A tryptophan marked the binding site on this Chloroflexota adenosylmethionine decarboxylase, sitting where a loop rich in charged residues joined a strand. The binder was a nanobody, and each round applied swaps to the best design so far. Nothing was measured experimentally: all structures and binding effects were computed predictions.

Target sequence: MHLVIDGHDCDTKILQNQKLITTFLEELPNKIGMSKLMSPKVNKYAAKNEEDWGISGFVIIAESHISVHTFPARKYINIDVFSCKNFNVKEIISEVKKYFKLKNVKYWKINRGINTISTNNSNQSLE

Starting nanobody: QVQLQESGGGLVQAGGSLRLSCTTSGLTSDIVIMSWFRQAPGEEREFVGAIYLKSGRTDYADSVKGRFTISRDNAKNTFYLQMNSLKTEDTAVYYCAAQETYGFYEPEYYKYWGQGTQVTVSS

Predicted structure:
């Protein structure tokens, strides 16, 4: 299952908080019943244009990953949660909103896996 | 070659004002931000403020916001840091620095640095 999340109109101080992003990637796997395979990697990205700098991070979990990219100048964050196992989408969205104090969230769920016959949906956001 | 040189440091009483200058030569179009940093003894370099060369937009550390102002004189190739309502905790060596990227005001993103000028604020 692959959950892709967009946050809009975010607080720019939160989007620049490397410690918060690191803590989110450290803690979320356990909250969704998944084990980390590594410590999170989180880097600041300086950009050639004024709009695309921010923080990027990821953590590998058993057979999957979680990633975060922030764009403070755009007040925007994206988060990917990919797992070969099913997970509770509403629970993850609730945690993401809590960590980043998000008010405007859109998300999409994509069914993926070894035994997927054929997915018939590129579904719209079901917030 | 890009060169930056600070001047105007000195001794000033608390509550006073001082203006630092950063004279530049050889600035290229790749330089997008000029910033002021300061370093007290035994401390890391701390961001003070920035000016964006294309837009003229300024940004300041919370500790100096409302007291310090950055400006530019293109005819003199000089940037200024006007420091008002000075406090003893403003005592530091002040540096001007330039970066070729947008984003964070961490020293590691700044390619060019001046030599620094001492500012001492007495009580």

Residues were numbered sequentially along each chain, not by an antibody scheme. In the starting model, the binder's CDR3 loop lay along the target between Lys44 and Ile55, while Tyr52 and Arg57 of its CDR2 loop met target Glu50.

## Round 1: F104L and Y109E

Predicted binding, given F104L and Y109E, dropped sharply. Binder Phe104 had rested against target Lys44, Trp53, Gly54 and Ile55, and binder Tyr109 against target Ala46. The variant could not be placed reliably. Losing two CDR3 rings probably removed useful packing surface, although the two effects could not be separated.

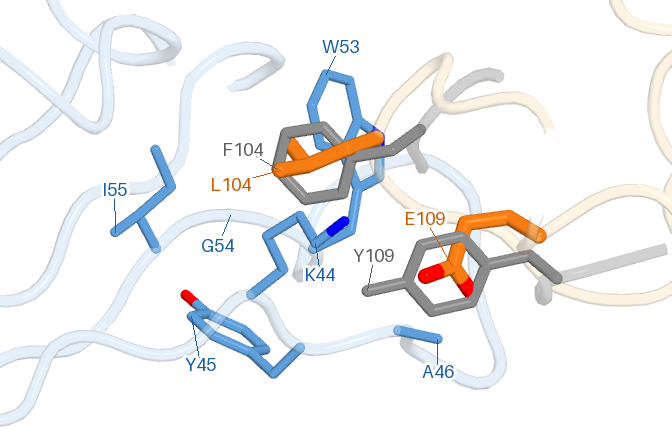
F104L and Y109E, with old side chains in gray, new ones in orange and target residues, including Lys44, Ala46 and Trp53, in blue. In every panel, a dashed line is a polar contact in that particular model; only those that persist from model to model count as bonds in the text.

## Round 2: E100S and Y109P

Judged against the starting design, E100S with Y109P conferred greatly diminished predicted binding. Binder Glu100 had only grazed target Lys48, whereas Tyr109 had covered target Ala46. No dependable binding geometry emerged. Proline lacks an aromatic face and restricts the backbone, so it may have distorted CDR3.

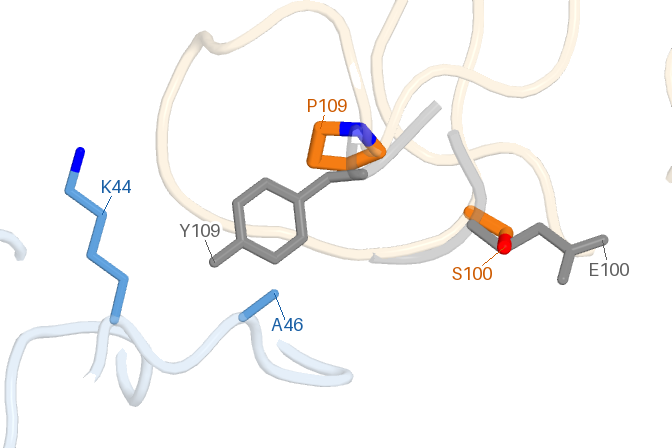
Y109P and E100S with target Lys44 and Ala46.

## Round 3: Y102Q and G103A

Modelled binding under Y102Q and G103A was severely impaired. Binder Tyr102 had formed a backbone-to-backbone hydrogen bond with target Ala47 and lain along Lys48, Asn49 and Glu50, while binder Gly103 had brushed target Trp53. The new complex was too uncertain to interpret. Glutamine may have covered the target loop poorly, or alanine may have hindered a turn that needed glycine.

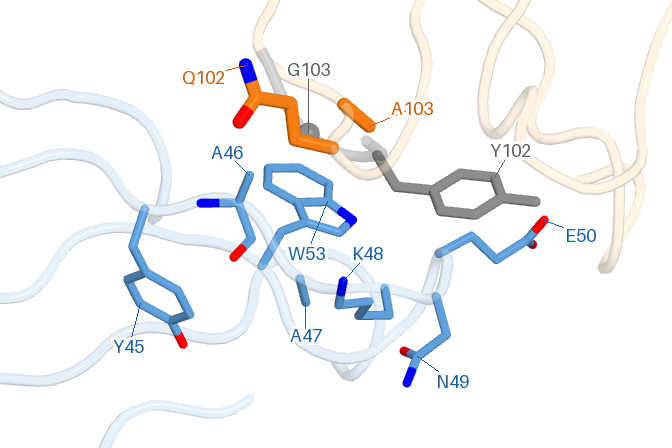
Y102Q and G103A with target residues Tyr45 to Glu50 and Trp53.

## Round 4: T101M and Y102V

Expected binding, given T101M and Y102V, fell steeply. Binder Thr101 had sat against target Ala46 and Ala47, beside the stretch covered by binder Tyr102. The variant found no trustworthy placement. Short, branched valine plausibly could not span that stretch, though methionine may also have contributed.

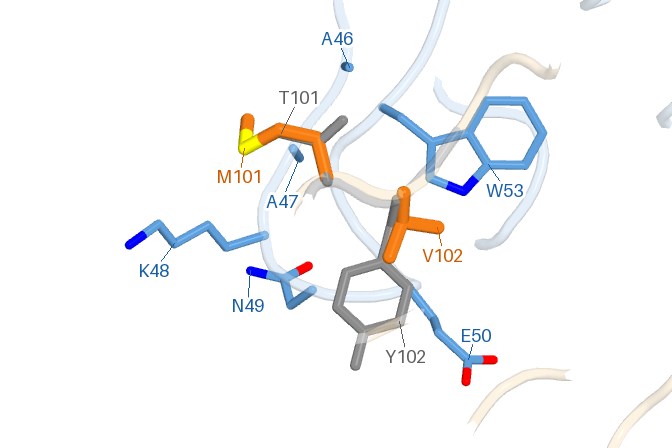
Y102V and T101M with target residues Ala46 to Glu50 and Trp53.

## Round 5: T101N and E106D

Compared with the starting design, T101N and E106D conferred essentially no change in predicted binding. Binder Asn101 kept target Ala46 and exchanged Ala47 for packing and a hydrogen bond with Lys48. The shorter Asp106 retained the salt bridge to target Lys44, and binder Phe104 gained contact with target Gln16. These contacts brought no net advantage, and neither swap was kept.

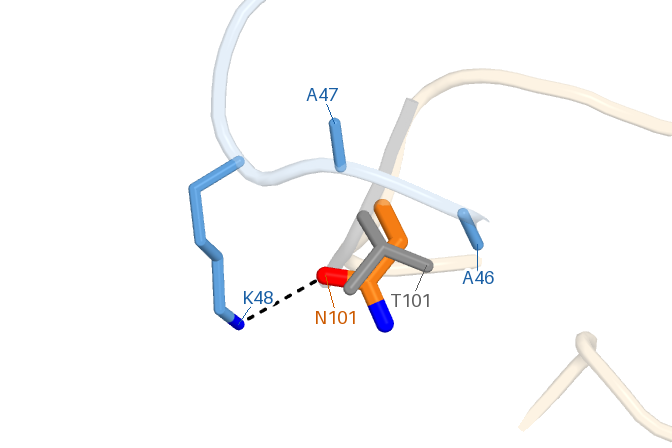
T101N with target Ala46, Ala47 and Lys48.

## Round 6: Y102N and F104L

Computed binding under Y102N and F104L was heavily impaired. The binder's two rings had covered the target's Lys48 to Glu50 stretch and the patch around Trp53, and without them no reliable complex emerged. Smaller side chains probably filled these surfaces poorly.

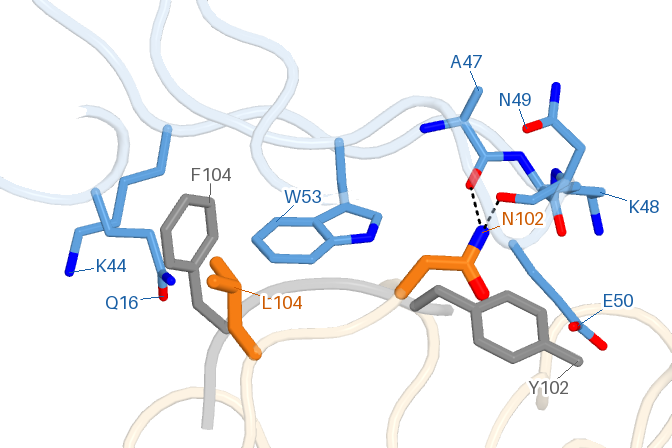
Y102N and F104L with target residues including Lys44, Ala47, Glu50 and Trp53.

## Round 7: Y52N and T101M

Predicted binding, given Y52N and T101M, stayed about level. Binder Asn52 replaced ring packing against target Glu50 with a hydrogen bond. Binder Met101 kept target Ala46 and Ala47 and also reached Lys48. Its tolerance here suggested that valine had been the greater problem in round 4. The starting design was retained.

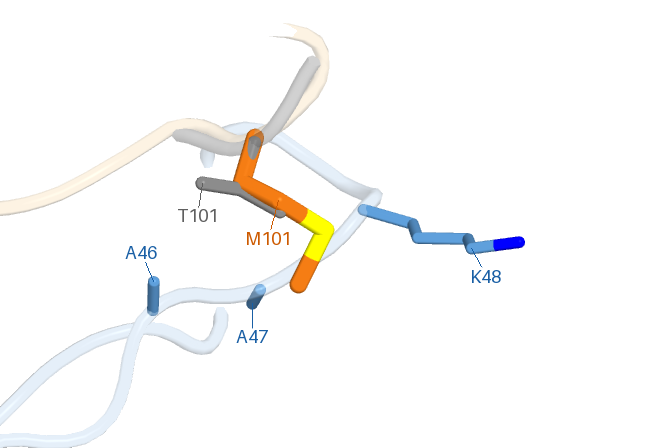
T101M with target Ala46, Ala47 and Lys48.

## Round 8: Y52F and F104Y

Judged against the starting design, Y52F and F104Y conferred improved predicted binding. Binder Phe52 still leaned on target Glu50, so that contact needed no hydroxyl. Binder Tyr104 kept target Lys44 and Trp53, left Ile55, gained Tyr45 and Ala46, and hydrogen-bonded to the Gly54 backbone. Either the new bond or the less polar CDR2 ring could have helped. Both swaps were carried forward.

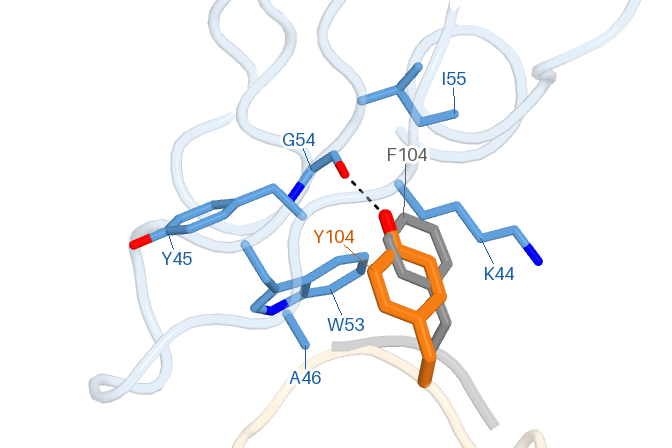
F104Y with target Lys44, Tyr45, Ala46, Trp53, Gly54 and Ile55.

## Round 9: E106D and Y109F

Modelled binding under E106D and Y109F was improved. Binder Asp106 preserved the salt bridge to target Lys44, while Phe109 contacted that lysine as well as target Ala46. Lysine offers both a charged tip and a hydrocarbon stem, so an acid and a nonpolar ring may have suited it together. Neither swap was tested alone, and both joined the best design so far.

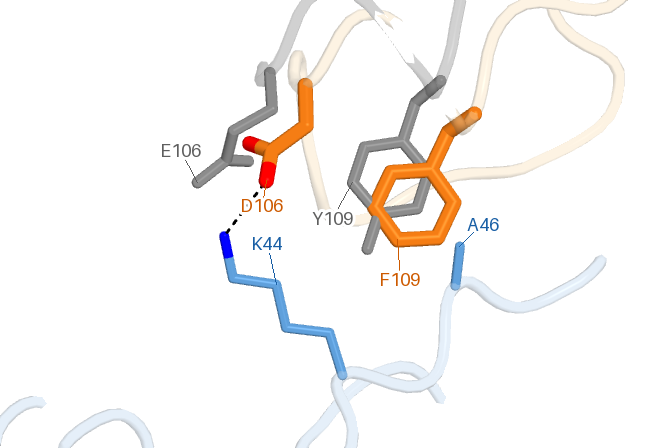
Y109F and E106D with target Lys44 and Ala46.

## Round 10: Y102I and Y104L

Expected binding, given Y102I and Y104L, dropped far below that of the best design so far. The binder's tyrosines had supplied broad packing and hydrogen bonds to the target backbone at Ala47 and Gly54. The variant could not be positioned with confidence, suggesting that hydrophobicity alone did not substitute for flat rings.

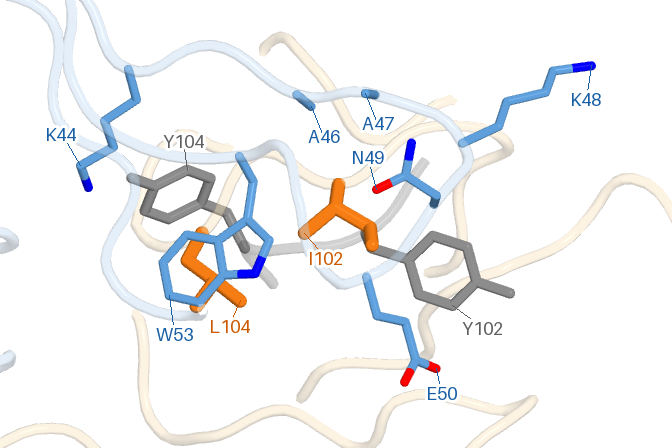
Y104L and Y102I with target Lys44, Ala46 to Glu50, and Trp53.

## Round 11: Y102W and D106Y

Relative to the best design so far, Y102W and D106Y conferred much weaker predicted binding, and the binder shifted. Its Trp102 hydrogen-bonded to the target backbone at Ala47 and Asn49 and lay against Asn49, Glu50 and Trp53. Its Tyr106 lost the salt bridge to target Lys44, instead bonding to the Lys13 backbone and touching Gln16 and Asn17.

Binder Tyr104 gained target Gln16 but lost Tyr45 and Ala46, and binder Thr101 lost target Ala47. Added bulk or the missing charge apparently displaced CDR3 at a cost the new contacts did not repay.

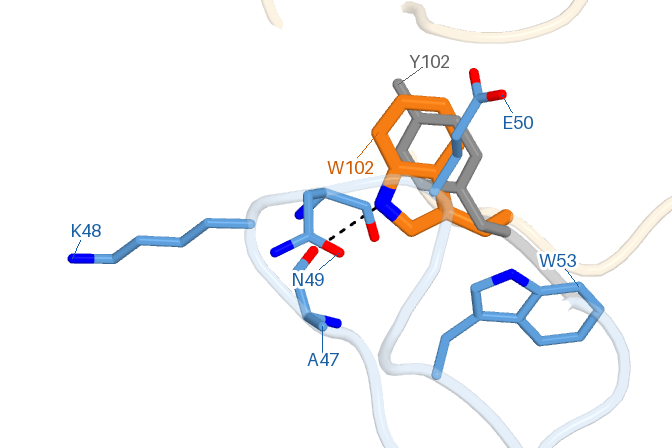
Y102W with target Ala47 to Glu50 and Trp53, the old binder laid onto the new pose.

## Round 12: R57L and D106S

Computed binding under R57L and D106S was strongly impaired. Binder Arg57 and Asp106 had formed salt bridges with target Glu50 and Lys44, respectively. Leu57 made no lasting contact, and Ser106 scarcely reached the lysine. At least one of the two charge pairs therefore appeared important.

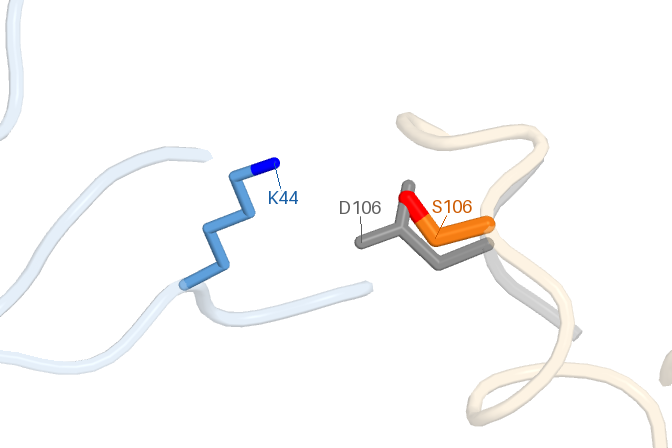
D106S with target Lys44.

## Round 13: Q99R and Y104F

Predicted binding, given Q99R and Y104F, rose. Binder Gln99 had made no stable contact, and Arg99 only skimmed target Ala46. The restored Phe104 gave up target Tyr45, Ala46 and the hydrogen bond to Gly54, settling against Gln16, Lys44, Trp53, Gly54 and Ile55. The contacts did not clearly explain the gain, but that hydrogen bond seemed dispensable. Both swaps were carried forward.

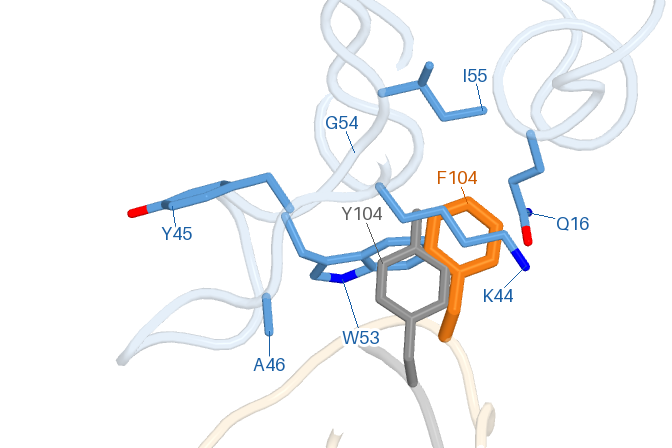
Y104F with target residues including Gln16, Lys44, Trp53, Gly54 and Ile55.

## Round 14: R57Y and G103L

Judged against the best design so far, R57Y and G103L conferred far poorer modelled binding. No credible arrangement was found. Tyrosine could not reproduce the salt bridge from binder Arg57 to target Glu50, and leucine may have crowded the spot where binder Gly103 had lightly met target Trp53.

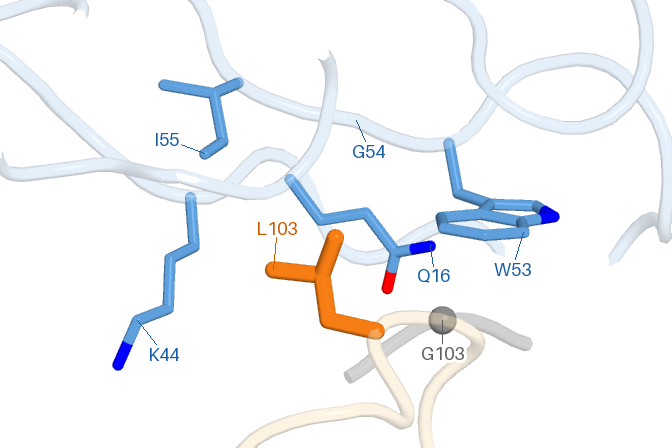
G103L with target Gln16, Lys44, Trp53, Gly54 and Ile55.

## Round 15: T101Y and F109I

Expected binding under T101Y and F109I was greatly impaired. Binder Tyr101 kept target Ala46 and Ala47 and added Lys48, while binder Ile109 held target Ala46 but lost Lys44. This fitted a role for ring packing against the lysine, although a bulky residue at binder position 101 may have carried its own penalty.

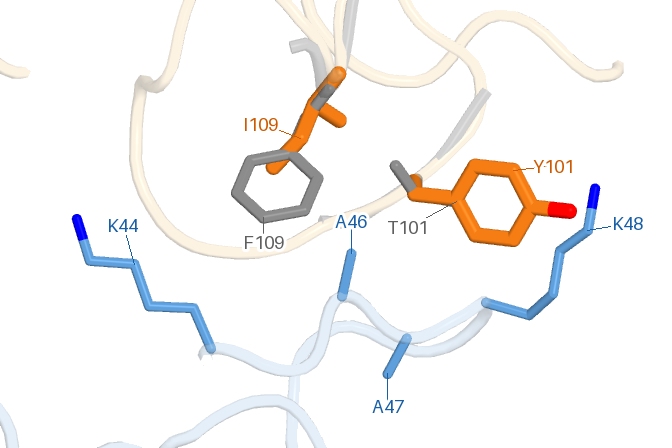
T101Y and F109I with target Lys44, Ala46, Ala47 and Lys48.

## Round 16: F104M and F109Y

Computed binding, given F104M and F109Y, fell sharply. Binder Met104 kept most of the ring's partners but lost target Gly54, Tyr109 lost target Lys44, and Thr101 lost target Ala47. A new salt bridge from binder Asp62 to target Lys13 did not compensate. The flexible methionine, the added hydroxyl or both probably loosened the fit of CDR3.

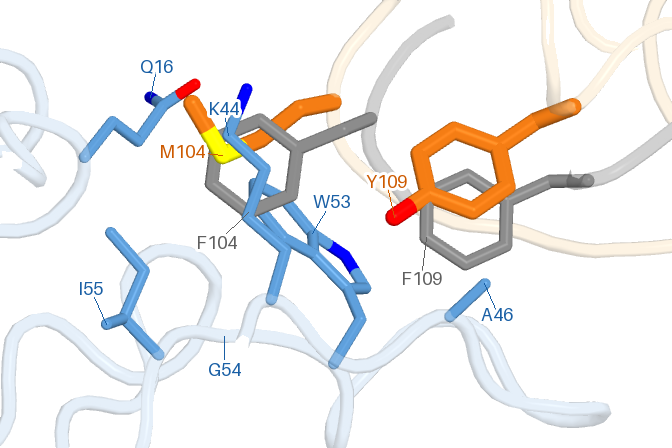
F104M and F109Y with target residues including Lys44, Ala46, Trp53 and Gly54.

## Round 17: F52W and F104Y

Compared with the best design so far, F52W and F104Y conferred greatly reduced predicted binding. Binder Tyr104 retained the phenylalanine's contacts and added a hydrogen bond to the backbone of target Gln16. Binder Trp52 still touched target Glu50, but binder Arg57 lost its salt bridge there. Since Tyr104 had been accommodated in round 8, interference by the larger CDR2 ring seemed the likelier cause.

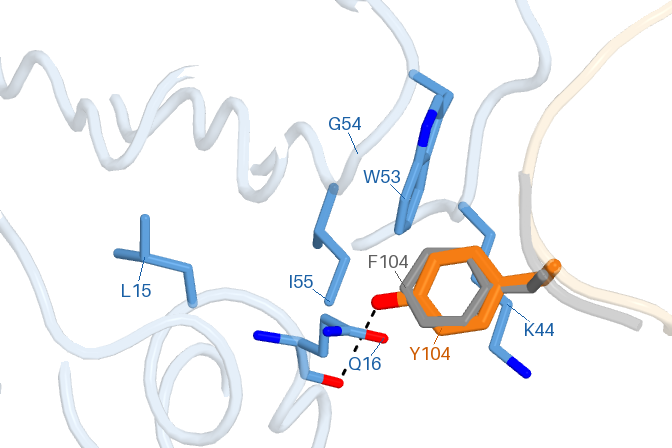
F104Y with target residues including Leu15, Gln16, Lys44 and Trp53.

## Round 18: F52R and T101L

Modelled binding under F52R and T101L was impaired. Binder Arg52 lay against target Glu50 and formed a salt bridge with it, but binder Arg57 lost its own, so one charge pair merely replaced another. Binder Leu101 added target Lys48 to Ala46 and Ala47, as methionine had without evident benefit. Neither swap was kept.

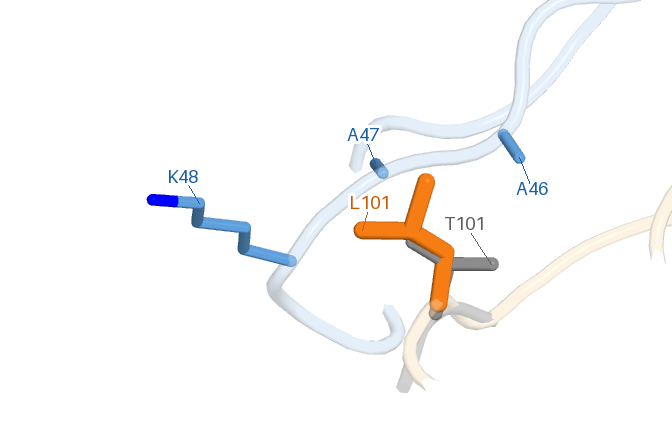
T101L with target Ala46, Ala47 and Lys48.

## The resulting design

The best design overall came from round 13 and was predicted to bind far better than the start. It carried Y52F, Q99R, E106D and Y109F, with position 104 returned to phenylalanine.

Final nanobody: QVQLQESGGGLVQAGGSLRLSCTTSGLTSDIVIMSWFRQAPGEEREFVGAIFLKSGRTDYADSVKGRFTISRDNAKNTFYLQMNSLKTEDTAVYYCAARETYGFYDPEFYKYWGQGTQVTVSS

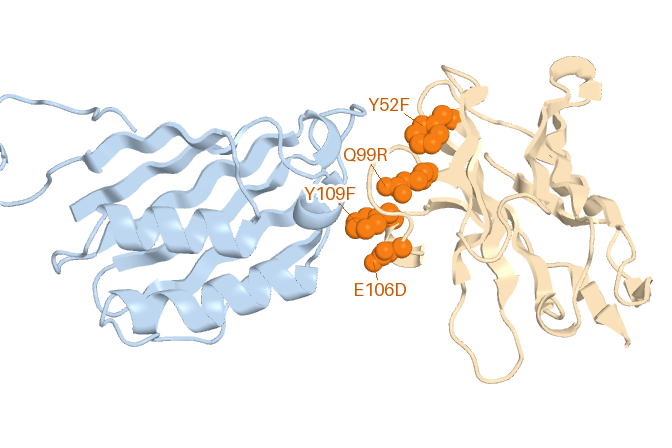
The whole final complex, with the target in pale blue, the binder in pale orange and side chains that differ from the start as orange spheres.

## What the predictions favored

The predictions favored an aromatic CDR3 supported by two salt bridges. Binder Tyr102 followed the target loop from Ala47 to Glu50, Phe104 covered the patch around target Trp53, and Phe109 lay against target Lys44 and Ala46. Tyrosine was also workable at 104. The preferred charges were arginine at binder position 57, facing target Glu50, and an acid at 106, facing target Lys44. Phenylalanine at binder position 52 contacted Glu50 while leaving its salt bridge intact. Threonine sufficed at 101, where reaching target Lys48 never accompanied a gain, and the role of binder Arg99 remained unexplained.

Because swaps came in pairs, these preferences were inferences. On that basis, the predictions argued against replacing the binder's Tyr102, enlarging Gly103, placing nonaromatic side chains at 104 or 109, removing the charge at 57 or 106, or introducing tryptophan or arginine at 52, where they appeared to compete with Arg57 for target Glu50.